Engineer: What is the target, and what is its site like?

Analyst: It is an SRPBCC domain-containing protein from Timonella senegalensis, possibly just one domain of it. The site mixes hydrophobic side chains with many acidic ones across helices, strands and loops. Structures and changes in binding all come from computer prediction, with nothing measured at the bench.

Engineer: The target sequence is MSRTDTATRIVPAEAPQAFAALTSKDALETWLPPTGMTGKIEDFDASVGGGYRMTLTLDDESLATGKTNATQDVVNVKYLEIVENEKIVQGGSFETEDPSFADGMTMTWTLEPTRRGTQVTVRADNVPDAIDQEDHITGLNSSLDNLARYLGE

The starting design, an 88-residue minibinder, is GEFEFDLNLSEDKLKLFVKIFRKVFRKYIEEVNKARERITKEESRKLMREFIDEFREELKEHGFDADKPLTDDQIRKLIRMFLLSFFL

Computed backbone of the complex, before any changes:
């Protein structure tokens, strides 16, 4: 049985605005990188079968690696399913020396309107056992907090 | 390659290493989660340096390879691996 990890949060925006944050290059570069990292997106196409390539670097420049860009992490994301303003399914992979760490994971974002904003639920399926569930859910909640802060601007 | 990438650790030491890292990582995430507004770039750099410094101190307190401290590249790679679990 594959593991599923889920987090949910109400964000202070209507569903179309929340949906746009999941399908806009500038939005994704702003809110999606984990706090502590900066992301840059290349090859952006937010349609089913499209995706993007995000290069990530740590914000602590005092620990910058030497000259090798091979130590930069690259995440490739593919849009597998899009239901406008309601649902996005993504698949991804890492370009590291050990890409099996997260291969096969899918992320499903659902957006449900409420009177206080939009309930955004993120569900990660096929999560490898090597990723601790409590840590991963903490991370998913942190990503939802970033999204909420972005949308509250 | 091995999960030990450039660390050359036994399986038992790797498990301890990961436990220490995860302990410090949870403290870092708790500090990030207290923010109600977006953290500035400067604040993010400071928090990351504090996280790395605390990780090194925890390793020393557990007697973990004081004779061969981790390089900055090794620490950064580990941090990136754990933070990227949030992306998919």

The first candidate carries N33L and M48I. Binder N33 grazes target D145, and M48, in helix 2, lies against target G36, L58 and D60. What happens?

Analyst: Predicted binding is improved, and this becomes the working design. L33 rests on target D145 and makes a backbone hydrogen bond to R149, while I48 trades target D60 for D59. Binder R38 also gains hydrogen bonds to the target backbone. Either mutation could be responsible.

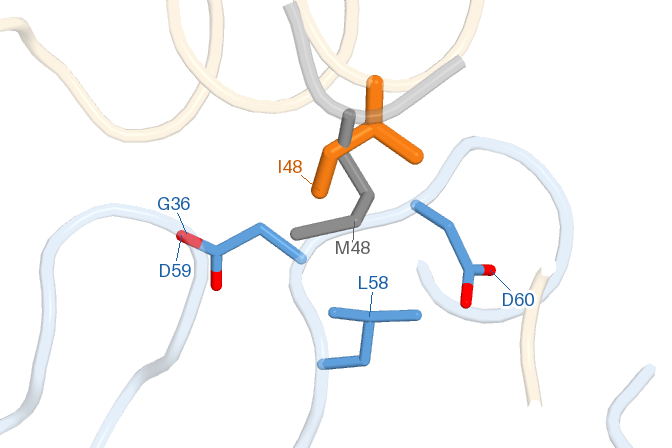
M48I beside target G36, L58, D59 and D60, with the old side chain gray, the new one orange and the target blue. Each close-up shows one of several predicted models, with close polar atoms joined by dashes; some don't hold up in repeat predictions, and the text doesn't count them.

Engineer: What about R22Q, R38H, R49M and R80F? R22 and R80 form salt bridges with target D135 and D73, R38 bonds to the target backbone around T30, and R49 brushes target E61.

Analyst: The modelled interaction gets weaker. F80 spreads over target M37, L56 and L58, but both bridges go and H38 has no steady partner. New hydrophobic contact apparently cannot repay those polar losses.

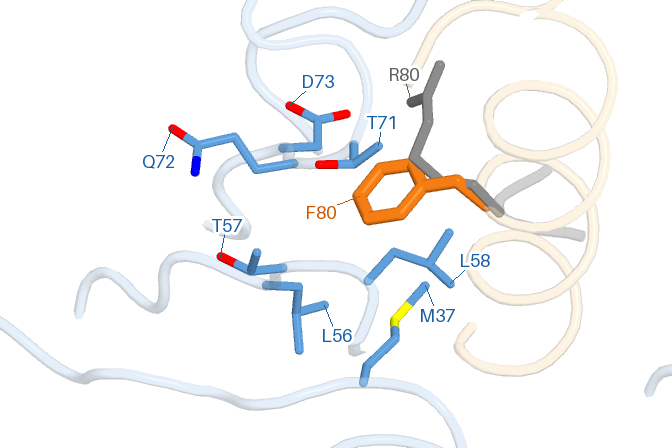
R80F with target M37, L56, L58 and D73.

Engineer: And E37D, S44H, R45W and L83K? E37 sits near the like-charged target E153, S44 hydrogen-bonds to target D59, R45 meets target D59 and D60, and L83 covers target G36 and M37.

Analyst: This comes out far behind in the prediction, with no reliable placement on the target. Putting lysine's charge against methionine may be costly, as may bulky rings near D59.

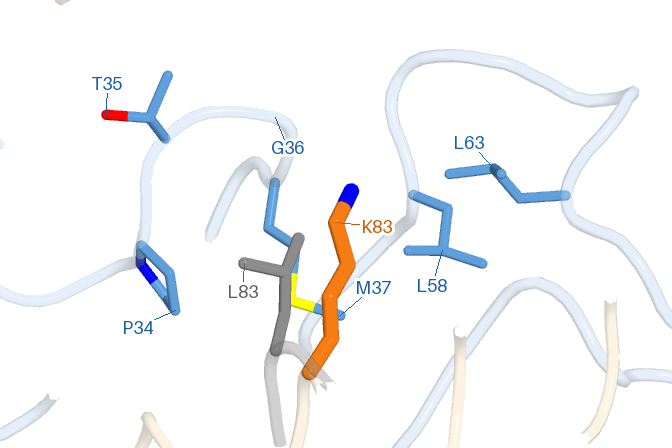
L83K with target G36, M37 and L58.

Engineer: Take R36A with R80Y. R36 only skims target R149, while R80 touches target M37 and pairs with D73.

Analyst: Predicted binding is greatly reduced, and the binder's position is uncertain. The missing salt bridge is a plausible cause, though R36A may contribute.

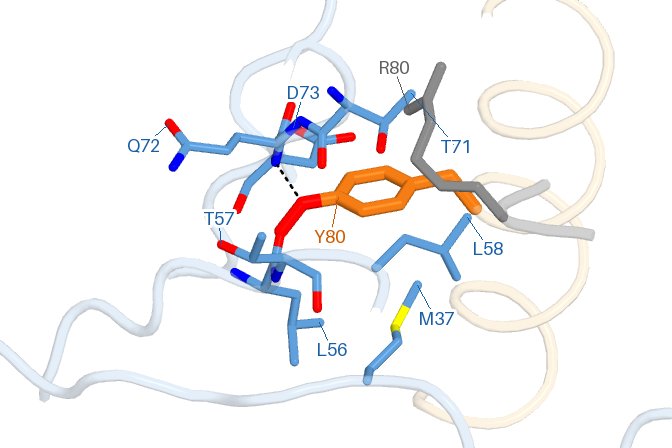
R80Y amid target M37, L56, L58 and D73.

Engineer: How do L33T and R76Q fare? L33 contacts target D145 and R149, and R76 leans on target L58 and bridges to D60.

Analyst: They score far below the working design, without a dependable pose. Glutamine lacks the charge to pair with D60 and threonine offers less hydrophobic surface, so either might matter.

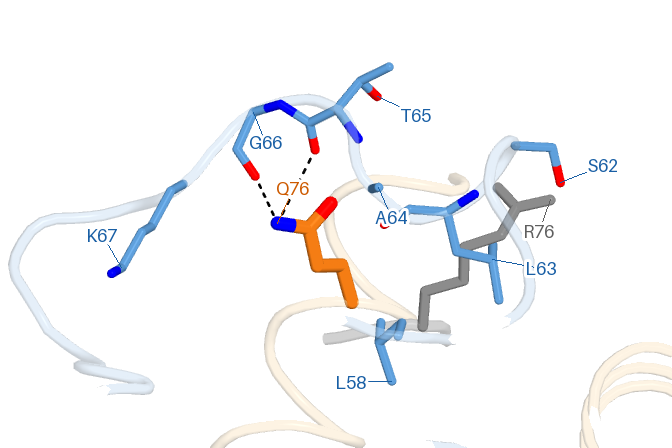
R76Q near target L58, S62 and L63.

Engineer: Consider R45K, F86E, F87L and L88M. On the target, R45 touches D59 and D60, F86 touches D135, T138 and G139, F87 sits among L32, P34, L56 and V75, and L88 meets M107.

Analyst: Predicted binding is essentially unchanged, so the working design stays. K45 keeps its partners, E86 hydrogen-bonds to target S142, L87 reaches target F94, and M88 extends to target F94 and M105. Binder R38 loses some backbone bonds, so gains and losses may cancel.

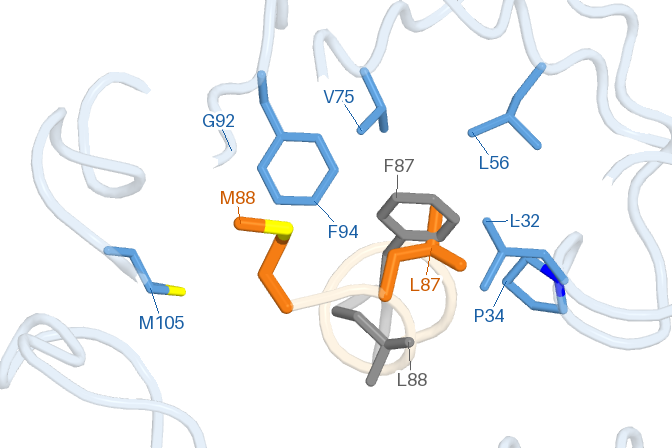
L88M and F87L among target L32, P34, F94 and M105.

Engineer: What of E2R, R38Q, R76A and F87Y? E2 grazes target A130, R38 bonds to the target backbone, R76 pairs with target D60, and F87 occupies that hydrophobic patch.

Analyst: The modelled interaction gets much weaker, and no trustworthy complex emerges. Two interface arginines are gone, and tyrosine's hydroxyl may suit the oily patch poorly.

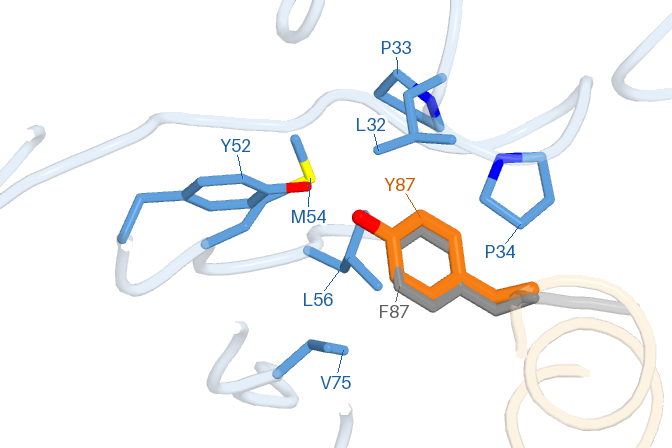
F87Y with target L32, P34, M54, L56 and V75.

Engineer: Suppose R80Y comes with L88A. R80 has its bridge to target D73, and L88 touches target M107.

Analyst: That is expected to be a weaker binder. Y80 hydrogen-bonds to target D73 and the L56 backbone, while A88 hardly reaches target M107. A neutral bond may be a poor substitute for the charge pair, and alanine probably leaves space unfilled.

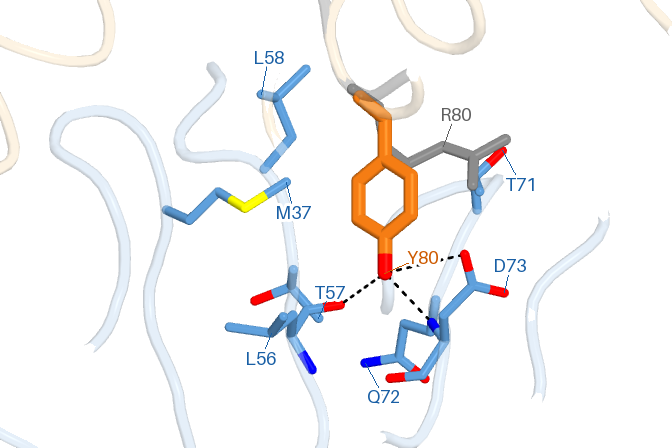
R80Y alongside target M37, L56 and D73.

Engineer: And R49I with F86Q? R49 has a faint contact with target E61, and F86 lies over target D135, T138 and G139.

Analyst: The prediction is about level, and neither is kept. I49 has no steady partner, while Q86 still touches target D135 and G139. The ring at binder position 86 seems dispensable here.

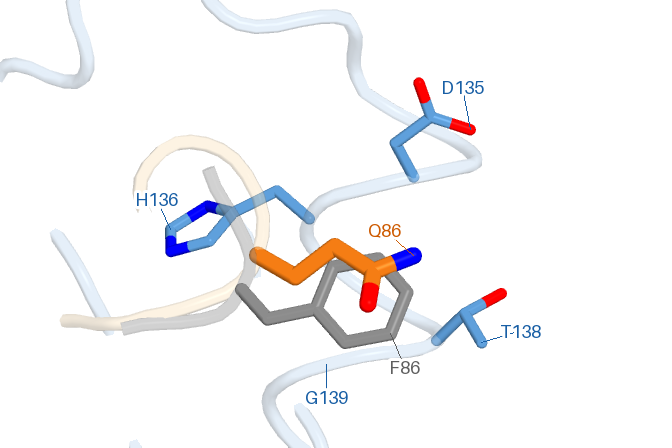
F86Q beside target D135, T138 and G139.

Engineer: How about S85I and L88M? S85 touches target I131, and L88 touches target M107.

Analyst: This scores above the working design and replaces it. The pose shifts, I85 rests on target D135, and M88 reaches target G92, F94 and M105, with a backbone hydrogen bond to H136. Binder R26 gains a bridge to target D132, though R38 loses backbone bonds. Flexible methionine probably suits this hydrophobic recess, but L88M also appears in a level candidate, so it cannot take sole credit.

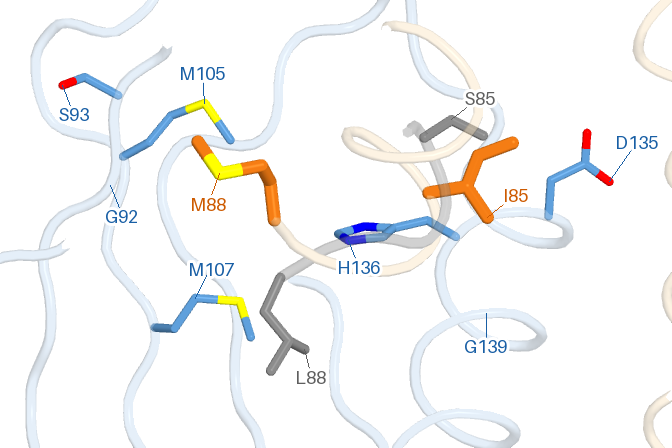
L88M and S85I with target G92, M105, D135 and H136.

Engineer: Now take F3N, K41Q, R76Q and R80I. On the target, F3 touches F101, K41 bonds to T38 and D59, R76 touches A70, and R80 contacts F94 and bridges to D73.

Analyst: Predicted binding is sharply reduced, leaving the pose unresolved. Removing three positive charges that face an acidic site is a likely reason.

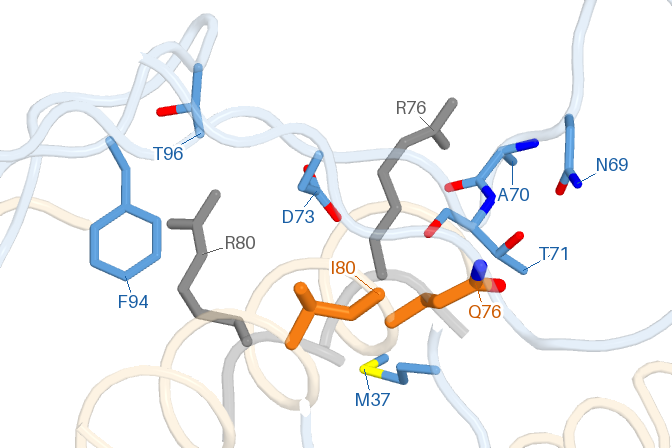
R80I and R76Q near target M37, A70, D73 and F94.

Engineer: What do R45K and D72N do? R45 pairs with target E61 and touches D59, and D72 touches target A70.

Analyst: They come out far behind in the prediction. The pose moves, K45 touches target D59 and D60 without the E61 bridge, and N72 loses steady contact. Binder R26 also loses target D132. Those bridges may matter in this pose, since an earlier candidate tolerates R45K.

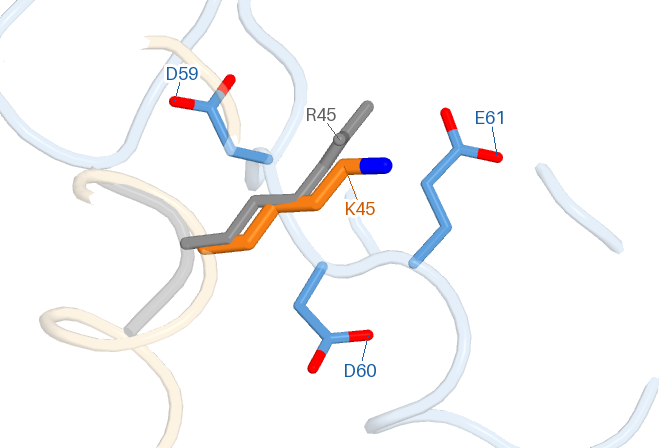
R45K by target D59, D60 and E61.

Engineer: And R36S with I48F? R36 skims target R149, and I48 nestles against target G36, L58, D59 and D60.

Analyst: The result is expected to be a much weaker binder. S36 still skims R149, but F48 touches only target L58 and L63, and binder S44 loses its bond to target D59. The ring may be too bulky for this spot.

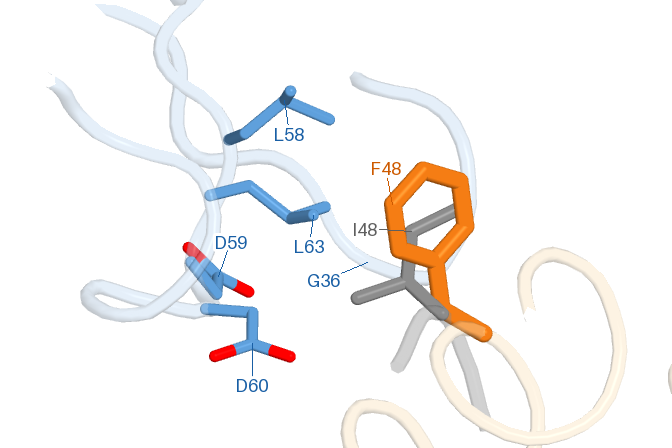
I48F with target G36, L58, D59 and L63.

Engineer: What about E2D, I29L, I52Y and L83M? On the target, E2 grazes F101, I29 touches T138, I52 meets D60 and L63, and L83 contacts P34, M37, L56, D73 and F94.

Analyst: Predicted binding is reduced. D2 has no steady partner, L29 keeps target T138, Y52 loses target D60, and M83 loses target M37 and D73. Leucine's branched shape may fit position 83 better.

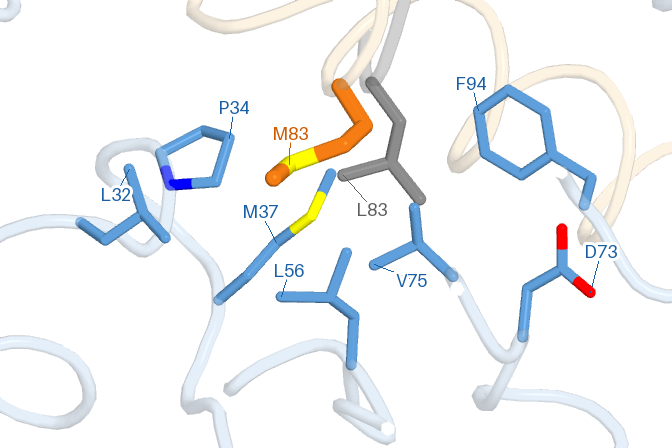
L83M among target P34, M37, L56 and F94.

Engineer: Consider E4H, A35F, F51L and F87L. E4 and F51 have no steady target partners, A35's backbone bonds to target R149, and F87 contacts target L32, M54, L56, V75 and V77.

Analyst: The modelled interaction gets stronger, making this the working design. The pose shifts and L87 settles against target L32, P34, L56 and F94. F35 keeps the R149 bond and binder V32 adds another, while H4 and L51 still lack partners. The smaller leucine may allow better seating, though F87L also appears in a level candidate and is never tested alone.

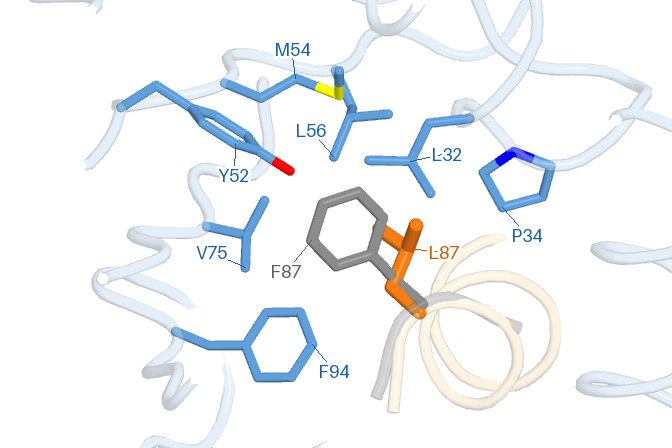
F87L with target L32, P34, L56 and F94.

Engineer: How do R45K and R76A compare? R45 now touches target L63, and R76 lies along target L58 and E61, bridging to D60.

Analyst: They score below the working design. K45 moves to target D59 and D60, and A76 touches only target L63. The lost salt bridge plausibly contributes.

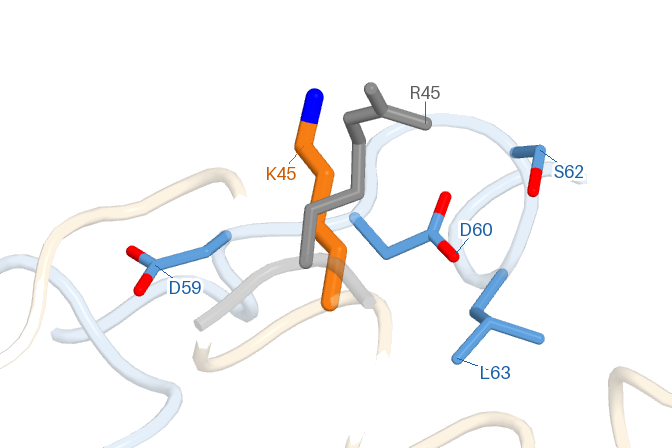
R45K near target D59, D60 and L63.

Engineer: And G1L with D72N? G1 brushes target D98, and D72 has no steady target contact.

Analyst: Predicted binding is greatly reduced. Neither new residue holds a partner, and binder V32 loses its bond to target R149. The contacts don't explain so large a drop.

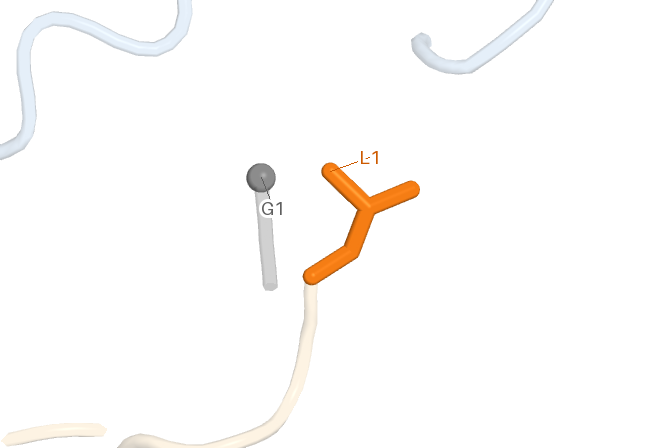
G1L, with the old binder laid onto the new pose and no target residue close enough to draw.

Engineer: Which design is best overall?

Analyst: The one combining E4H, N33L, A35F, M48I, F51L, S85I, F87L and L88M. It comes out far ahead of the start in the prediction, with a confidently modelled interface.

Its sequence is GEFHFDLNLSEDKLKLFVKIFRKVFRKYIEEVLKFRERITKEESRKLIRELIDEFREELKEHGFDADKPLTDDQIRKLIRMFLLIFLM

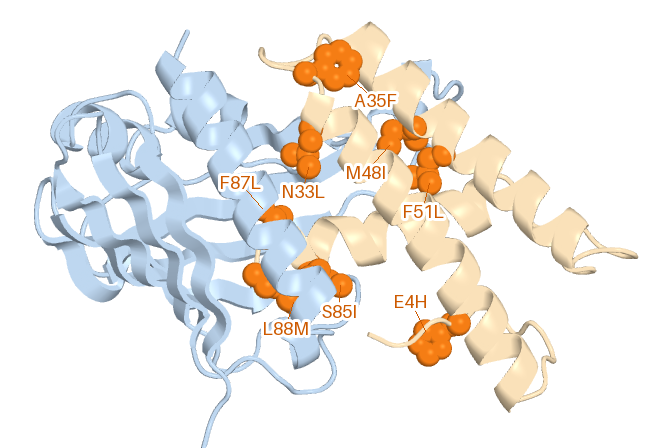
The whole final complex, target pale blue and binder pale orange, with side chains that differ from the start as orange spheres.

Engineer: So what does this target want from a binder?

Analyst: The predictions favor a hydrophobic end to helix 3, flanked by positive charges. Binder L83, L84, L87 and M88 cover target P34, M37, L56, F94 and M105, while I48 fits against target G36 and L58. Arginines pair with target acids: R80 with D73, R76 with D60, R22 and R26 with D135, and R38 with E153. Binder S44 bonds to target D59, and the backbone at binder positions 32 and 35 holds target R149.

The predictions disfavor removing R38, R76 or R80, putting a ring at 48, lysine at 83, tyrosine at 87 or alanine at 88, and making D72N despite that residue's scant contact. Positions 49 and 86 look more tolerant. Because every candidate combines mutations, these preferences remain inferences.